Client: How does a nanobody grip a site that combines aromatic rings, which need nonpolar cover, with an aspartate and backbone groups, which need hydrogen bonds? The target is head closure Hc1.

Target sequence: MAKYDYAGAEKRARKQIDRYGTKYEGVRPAYVYRDESGKEVKVPQGTVSAVGLPVDFGFAEYQNLGVSVGDVKFICYSDDVLKVGDRFTLLGKTFRIKDPRPVAPGGSTIVYRCHMTGV

Starting nanobody: QVQLVETGGGSVQAGDSLTLSCAASERISGLIVIGWYRQVPGKEREPVAALGMILGTTNYADSVEGRFTISRDNAKNTMYLRMSSLKPEDTAVYYCAALAADRSRRLTFYWGQGTQVTVSS

In silico complex, binder last:
């Protein structure tokens, strides 16, 4: 069985996204949690970036993935690890990642098909 | 009352092309996705092609990608499915479909009556 060329697939995907997409600077909200000893730990607000574009969901996604009217799909790549709650301004509106939905055939994320919902 | 009417079905040979049309009797309010499903007897309907109304993005089932093309003529309230390089596996009843949301964000599917496409070896 021939080894899948993950680096080549990543390069091709980034090239396609670069052709139609743009760079977005996003925000990772601050949060607070308690460690095993009960001590409060504060994680400050961060920044994330992605190159991509918003696209429409199809019939099956509306039926099967809990897509609400107004949600968009954000096809993107990033050198950051994108997470639930990361915020981007798309189409002049602030959206948050409800589900990053990475495409990772060899365990390394090539692109994301983020489910974005309004804030 | 909105009606979707499919035309263009028929019997063809493997490798042939066929174009389906779907006309709506009137404009659908709150439209979010339009497109095509198909159904093989004894199986559930499956989505084939969709055109999103927010951004104009197309989505295709893996089995038809690169062979089928969805398009729309807004002036005529008509959409099309151009099917090329047809295979016997494409034999099915093809349904025009539209998905809309009302003011309460409730989703409503509109369905055509279906048109038979038969592809012989």
């Amino acid at each position: 069985m021939a080894k899948y060329d993950y680096a080549g697939a990543e390069k091709r995907a980034r090239k396609q996204i670069d052709r139609y997409g743009t760079k977005y600077e996003g925000v990772r909200p601050a949060y607070v949690y308690r460690d095993e000893s009960g001590k409060e730990v504060k994680v400050p607000q961060g920044t994330v970036s992605a190159v991509g574009l918003p696209v429409d969901f199809g019939f099956a996604e509306y039926q099967n993935l809990g897509v609400s009217v107004g949600d968009v799909k954000f096809i993107c790549y990033s050198d950051d690890v994108l997470k639930v709650g990361d915020r981007f301004t798309l189409l002049g509106k602030t959206f948050r990642i409800k589900d990053p939905r990475p495409v990772a055939p060899g365990g390394s994320t090539i692109v994301y098909r983020c489910h974005m919902t309004g804030v | 009352q909105v009606q979707l009417v499919e035309t263009g079905g028929g019997s063809v040979q493997a490798g042939d092309s066929l174009t389906l049309s779907c006309a709506a009797s009137e404009r659908i309010s709150g439209l979010i996705v339009i497109g095509w499903y198909r159904q093989v007897p004894g199986k559930e309907r499956e989505p084939v092609a969709a055109l999103g109304m927010i951004l104009g993005t197309t989505n295709y089932a893996d089995s038809v990608e690169g062979r089928f093309t969805i398009s729309r003529d807004n002036a005529k309230n008509t959409m099309y499915l151009r099917m090329s390089s047809l295979k016997p596996e494409d034999t099915a009843v093809y349904y025009c479909a539209a998905l809309a949301a009302d003011r309460s964000r409730r989703l409503t599917f509109y369905w055509g009556q279906g048109t038979q496409v038969t592809v012989s070896s």

Consultant: All structures and outcomes here are computed, with no binding measured. Binder I32, V33, Y37, A50, A97, L99 and F109 gather around target F59, Y62 and Q63 on a helix, while CDR2 hydrogen-bonds to target loop residue D56. Numbering is sequential along each chain. Each step makes replacements in the incumbent, the best binder so far.

Client: Binder T57 touches target V55 and hydrogen-bonds to D56. Report the expected outcome of T57S.

Consultant: Likely comparable, so the incumbent stays. Serine keeps the same contacts, suggesting that threonine's methyl adds little.

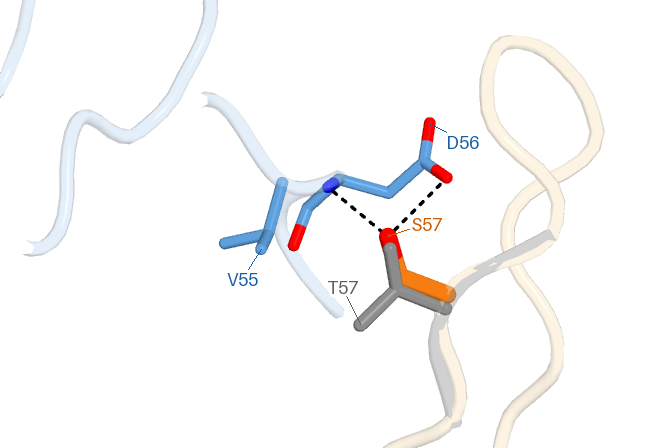
T57S beside target V55 and D56, with the old side chain gray, the new orange and target residues blue. Here and below, any dashes link polar atoms that lie close in one sampled model; the text counts only contacts that most of the models share.

Client: Besides that bonding T57, binder I34 and R105 graze target F59 and V69, respectively. What would you expect I34V+T57I+R105Y to do to binding?

Consultant: Probably weaken it greatly. No reliable pose emerges. Losing the hydroxyl at 57 is a plausible cause, though the replacements cannot be separated.

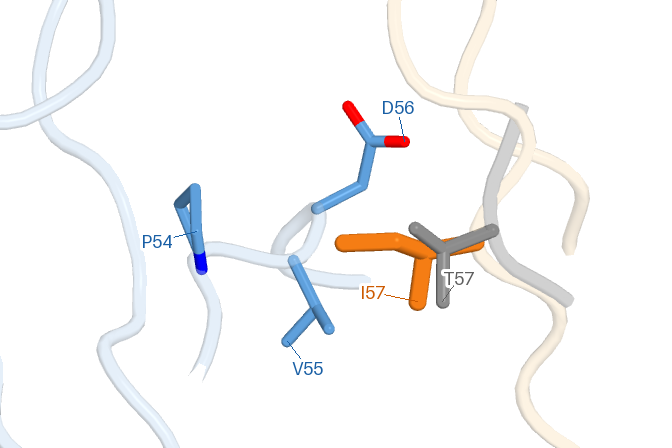
T57I laid onto the earlier pose, with target P54, V55 and D56.

Client: Binder L99, in CDR3, rests against target F59 and Y62. Is L99F predicted to bind better?

Consultant: No, predicted worse. Its placement is uncertain; a rigid ring may fit these aromatics less well than leucine.

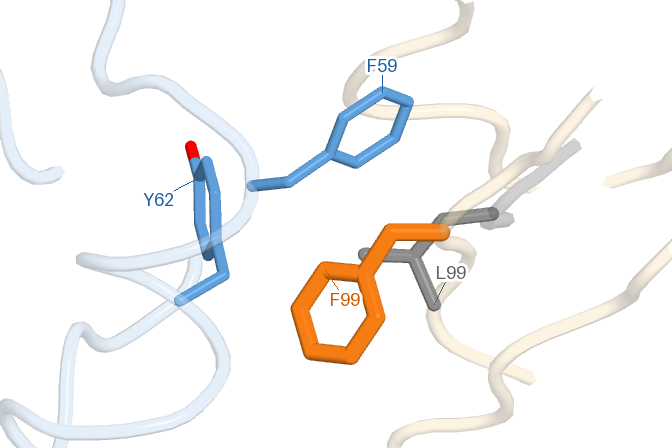
L99F with target F59 and Y62.

Client: Binder G35, in CDR1, scarcely reaches target F59. Report the expected outcome of G35H.

Consultant: Likely severely impaired. The model finds no convincing arrangement, perhaps because histidine occupies room that target F59 needs.

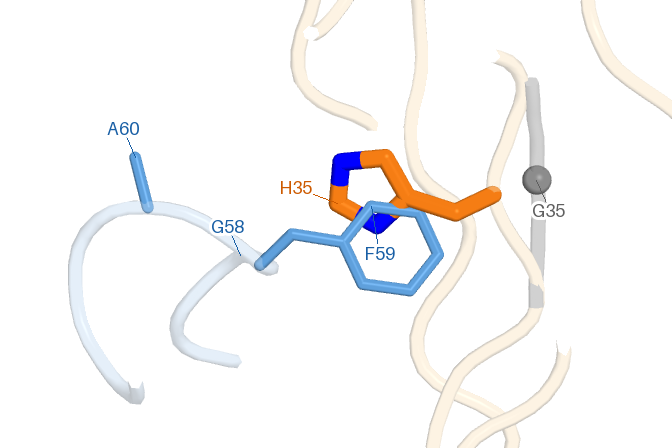
G35H laid onto the earlier pose, with target G58, F59 and A60.

Client: Binder I32, also in CDR1, leans on target Y62. What should I32V do to binding?

Consultant: Probably strengthen it, making this the incumbent. The smaller valine still meets target Y62, while binder Y37 loses its hydrogen bond to target Q63. These contacts do not explain the gain.

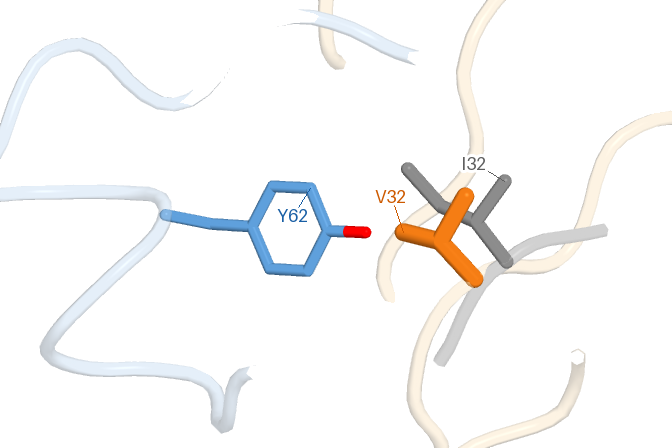
I32V with target Y62.

Client: Binder G56 bonds through its backbone to target D56, and binder F109 covers target F59 and Q63. Is G56Q+F109Y predicted to bind better?

Consultant: No, predicted worse. Glutamine keeps the backbone bond, but tyrosine only skims both partners. Its added hydroxyl may disturb the packing, although glutamine could also contribute.

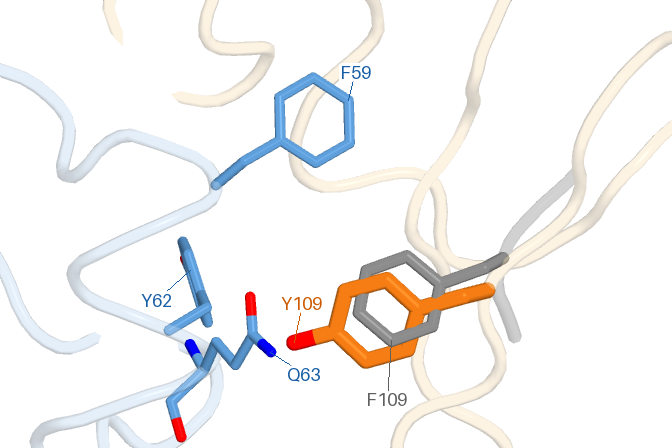
F109Y with target F59, Y62 and Q63.

Client: Binder I54 and T57 both hydrogen-bond to target D56; binder R106 has no lasting contact. Report the expected outcome of I54R+T57S+R106K.

Consultant: Likely improved, and all three carry forward. Binder R54 keeps its backbone bond and reaches the backbone of target G70 and D71 with new hydrogen bonds, despite the like charge of target K93 nearby. Binder S57 preserves its contacts and K106 makes no steady ones. Arginine's reach may help, but it is not tested alone.

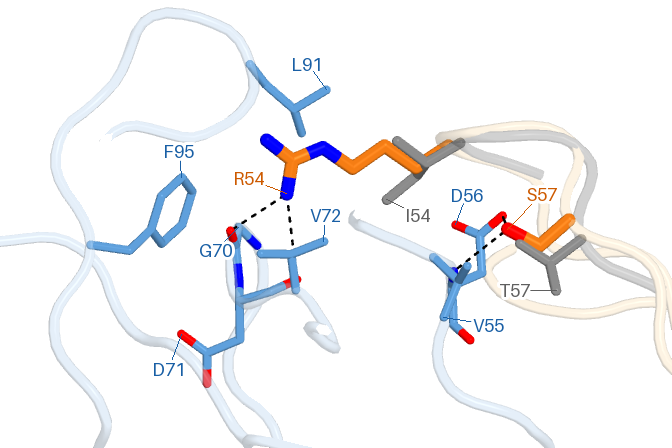
I54R+T57S with target V55, D56, G70, D71 and neighbors.

Client: Binder R103, in CDR3, has no steady partner. What would R103A do to binding, if anything?

Consultant: Probably nothing, so the incumbent stays. Alanine is equally unengaged, suggesting this side chain lies outside the interface.

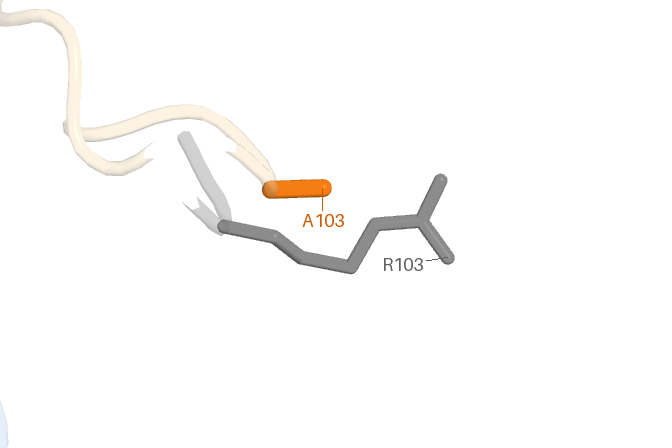
R103A, with no target residue close enough to draw.

Client: Binder A50 sits against target F59, while binder G56 and S57 bond to target D56. Is A50T+G56L+S57R predicted to bind better?

Consultant: No, predicted far worse. Binder T50 still meets target F59, but positions 54, 56 and 57 all lose their hydrogen bonds to target D56. The added bulk probably pries CDR2 away, with no single culprit established.

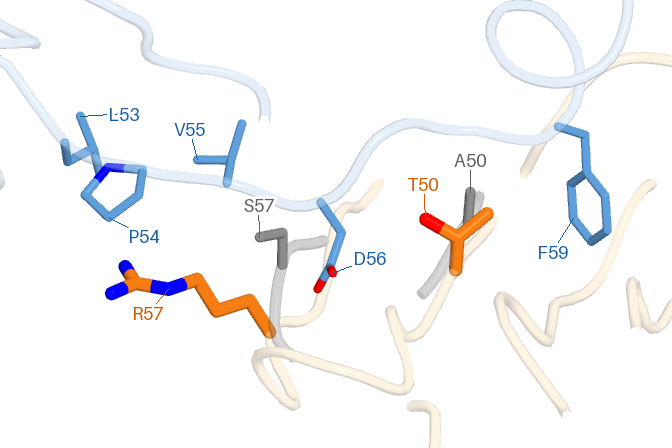
S57R and A50T with target L53, P54, V55, D56 and F59.

Client: Neither binder R103 nor S104 steadily touches the target. Report the expected outcome of R103A+S104R.

Consultant: Likely comparable, and not adopted. Neither new residue engages, so the shifted charge apparently finds no partner.

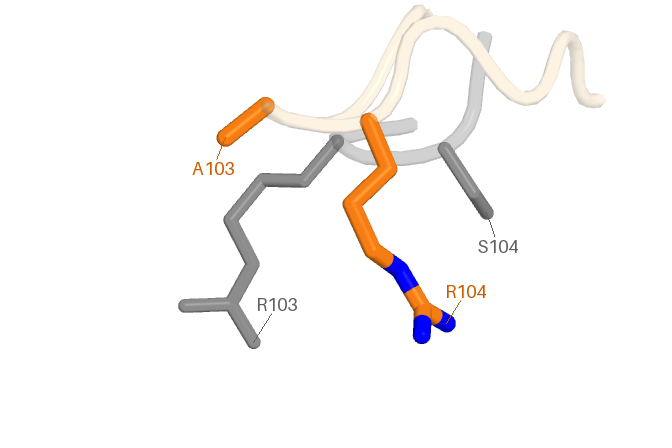
R103A+S104R, with no target residue close enough to draw.

Client: Return to binder G56, bonded to target D56, and binder F109, against target F59 and Q63. What would G56D+F109I do to binding?

Consultant: Probably nothing; the incumbent remains. The new aspartate keeps the backbone bond, and isoleucine holds target F59 without Q63. Neither glycine at 56 nor a ring at 109 seems essential.

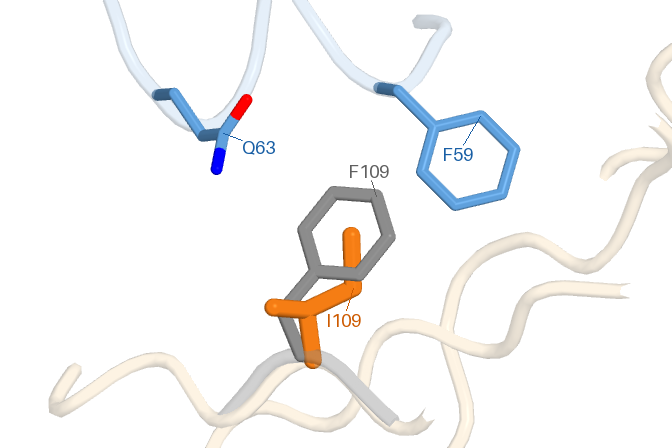
F109I with target F59 and Q63.

Client: Binder G52, in CDR2, brushes target D56. Is G52P predicted to bind better?

Consultant: No, predicted much worse, with no dependable pose. Proline restricts the backbone and may distort the loop facing target D56.

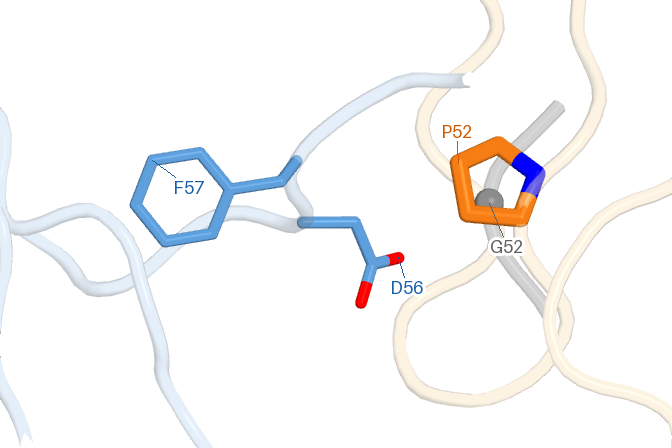
G52P laid onto the earlier pose, with target D56 and F57.

Client: Binder V33 contacts target G58, F59 and Y62, sharing the two rings with binder L99. Report the expected outcome of V33T+L99F.

Consultant: Likely greatly impaired. Phenylalanine reaches target F59, Y62 and Q63, and binder Y37 regains its hydrogen bond, but threonine retains only target F59 and binder R54 loses its backbone bond to target D56. A polar group in this nonpolar cluster may compound the earlier cost of L99F.

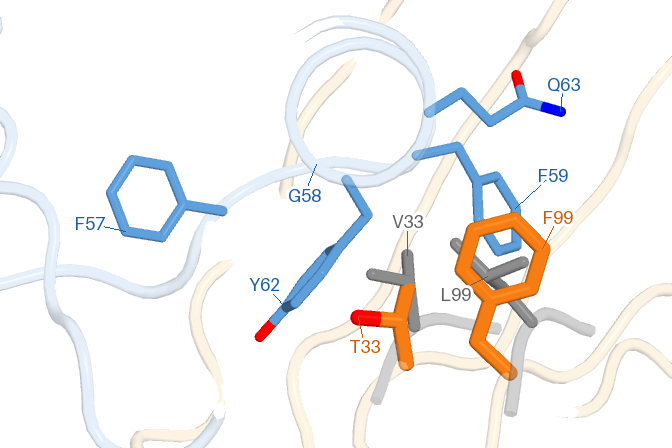
V33T+L99F with target F57, G58, F59, Y62 and Q63.

Client: Binder M53 lightly touches target D56, and binder S57 hydrogen-bonds to it. What would you expect of M53I+S57T?

Consultant: Probably stronger binding, so both enter the incumbent. Isoleucine remains peripheral and threonine keeps serine's contacts, while binder R105 gains packing against target G66 and V67. The branched side chains might steady CDR2, but their own contacts do not explain the improvement.

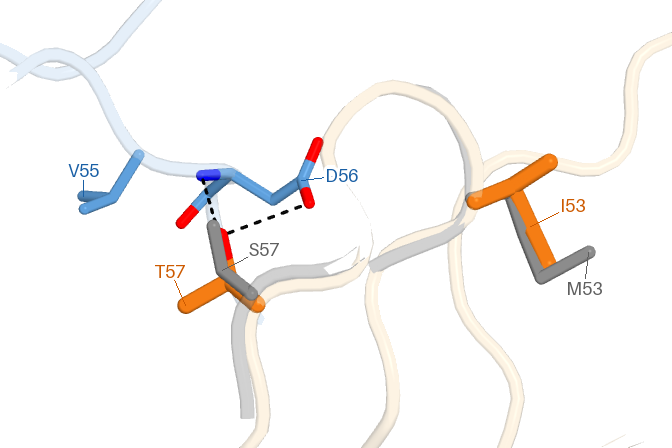
M53I+S57T with target V55 and D56.

Client: Binder G56 bonds to target D56, L99 covers target F59 and Y62, and D102 grazes target V69. Is G56P+L99G+D102I predicted to bind better?

Consultant: No, predicted far worse, without a trustworthy pose. Proline lacks a backbone hydrogen to donate, and glycine removes leucine's nonpolar cover. Either could matter, and D102I cannot be judged separately.

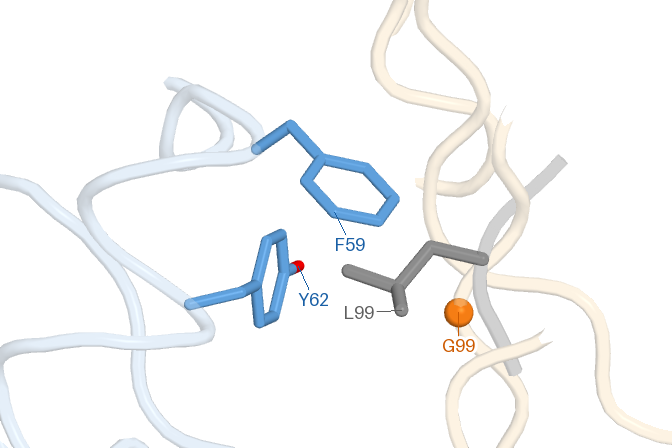
L99G with target F59 and Y62.

Client: Binder I34 makes only glancing contact with target F59. Report the expected outcome of I34E.

Consultant: Likely comparable, leaving the incumbent unchanged. Glutamate hardly touches that ring either. The side chain may point away from the interface, so this says little about its effect on folding.

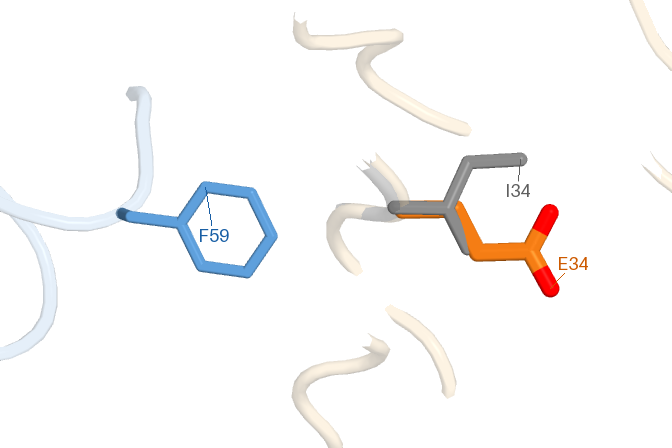
I34E with target F59.

Client: Binder L55 nestles among target P54, V55, D56 and L91, with a backbone bond to that aspartate. What should L55T do to binding?

Consultant: Probably weaken it greatly. Threonine adds hydrogen bonds to target D56 but gives up P54 and L91. Binder T57 loses a bond to target D56, and binder R105 lets go of target G66. Leucine's nonpolar reach seems worth more than the added bonds and some new packing elsewhere.

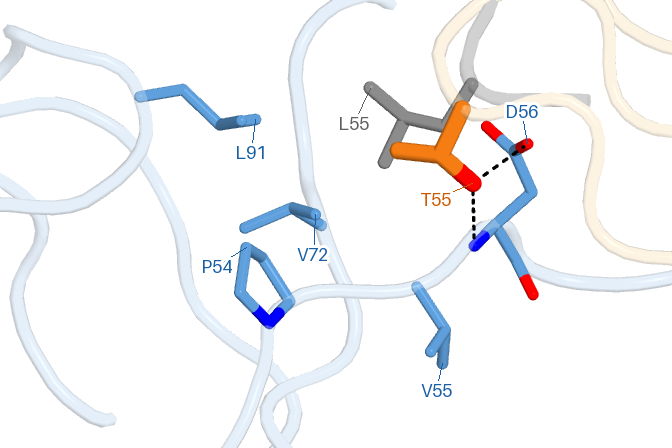
L55T with target P54, V55, D56, V72 and L91.

Client: Which design comes out best overall?

Consultant: The one carrying I32V+M53I+I54R+R106K, with position 57 back at threonine. It is predicted to bind far better than the start, with a confidently modelled interface.

Final sequence: QVQLVETGGGSVQAGDSLTLSCAASERISGLVVIGWYRQVPGKEREPVAALGIRLGTTNYADSVEGRFTISRDNAKNTMYLRMSSLKPEDTAVYYCAALAADRSRKLTFYWGQGTQVTVSS

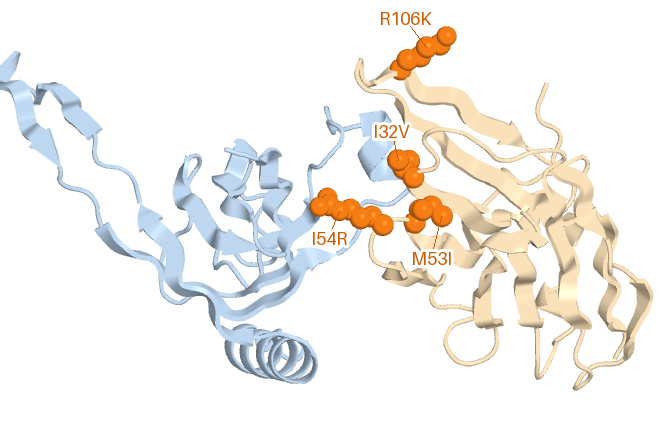
The final complex, with the target pale blue, the binder pale orange and side chains that differ from the start as orange spheres.

Client: What does this target want from a binder?

Consultant: The predictions favor snug nonpolar cover for target F59 and Y62, supplied by binder V32, V33, Y37, A50, A97, L99, L107 and F109. Around target D56, they favor CDR2 backbone bonds, leucine at binder 55 and a small hydroxyl side chain at 57. At the edges, binder R54 and R105 bond to the backbone of target G70 and G66, respectively, while binder 103 and 104 seem to matter little.

In the binder, they argue against bulk at 35, proline at 52, a short polar residue at 55 and phenylalanine at 99. On the weaker evidence of combined replacements, they also discourage polarity at 33, proline at 56, losing the hydroxyl at 57, glycine at 99 and tyrosine at 109.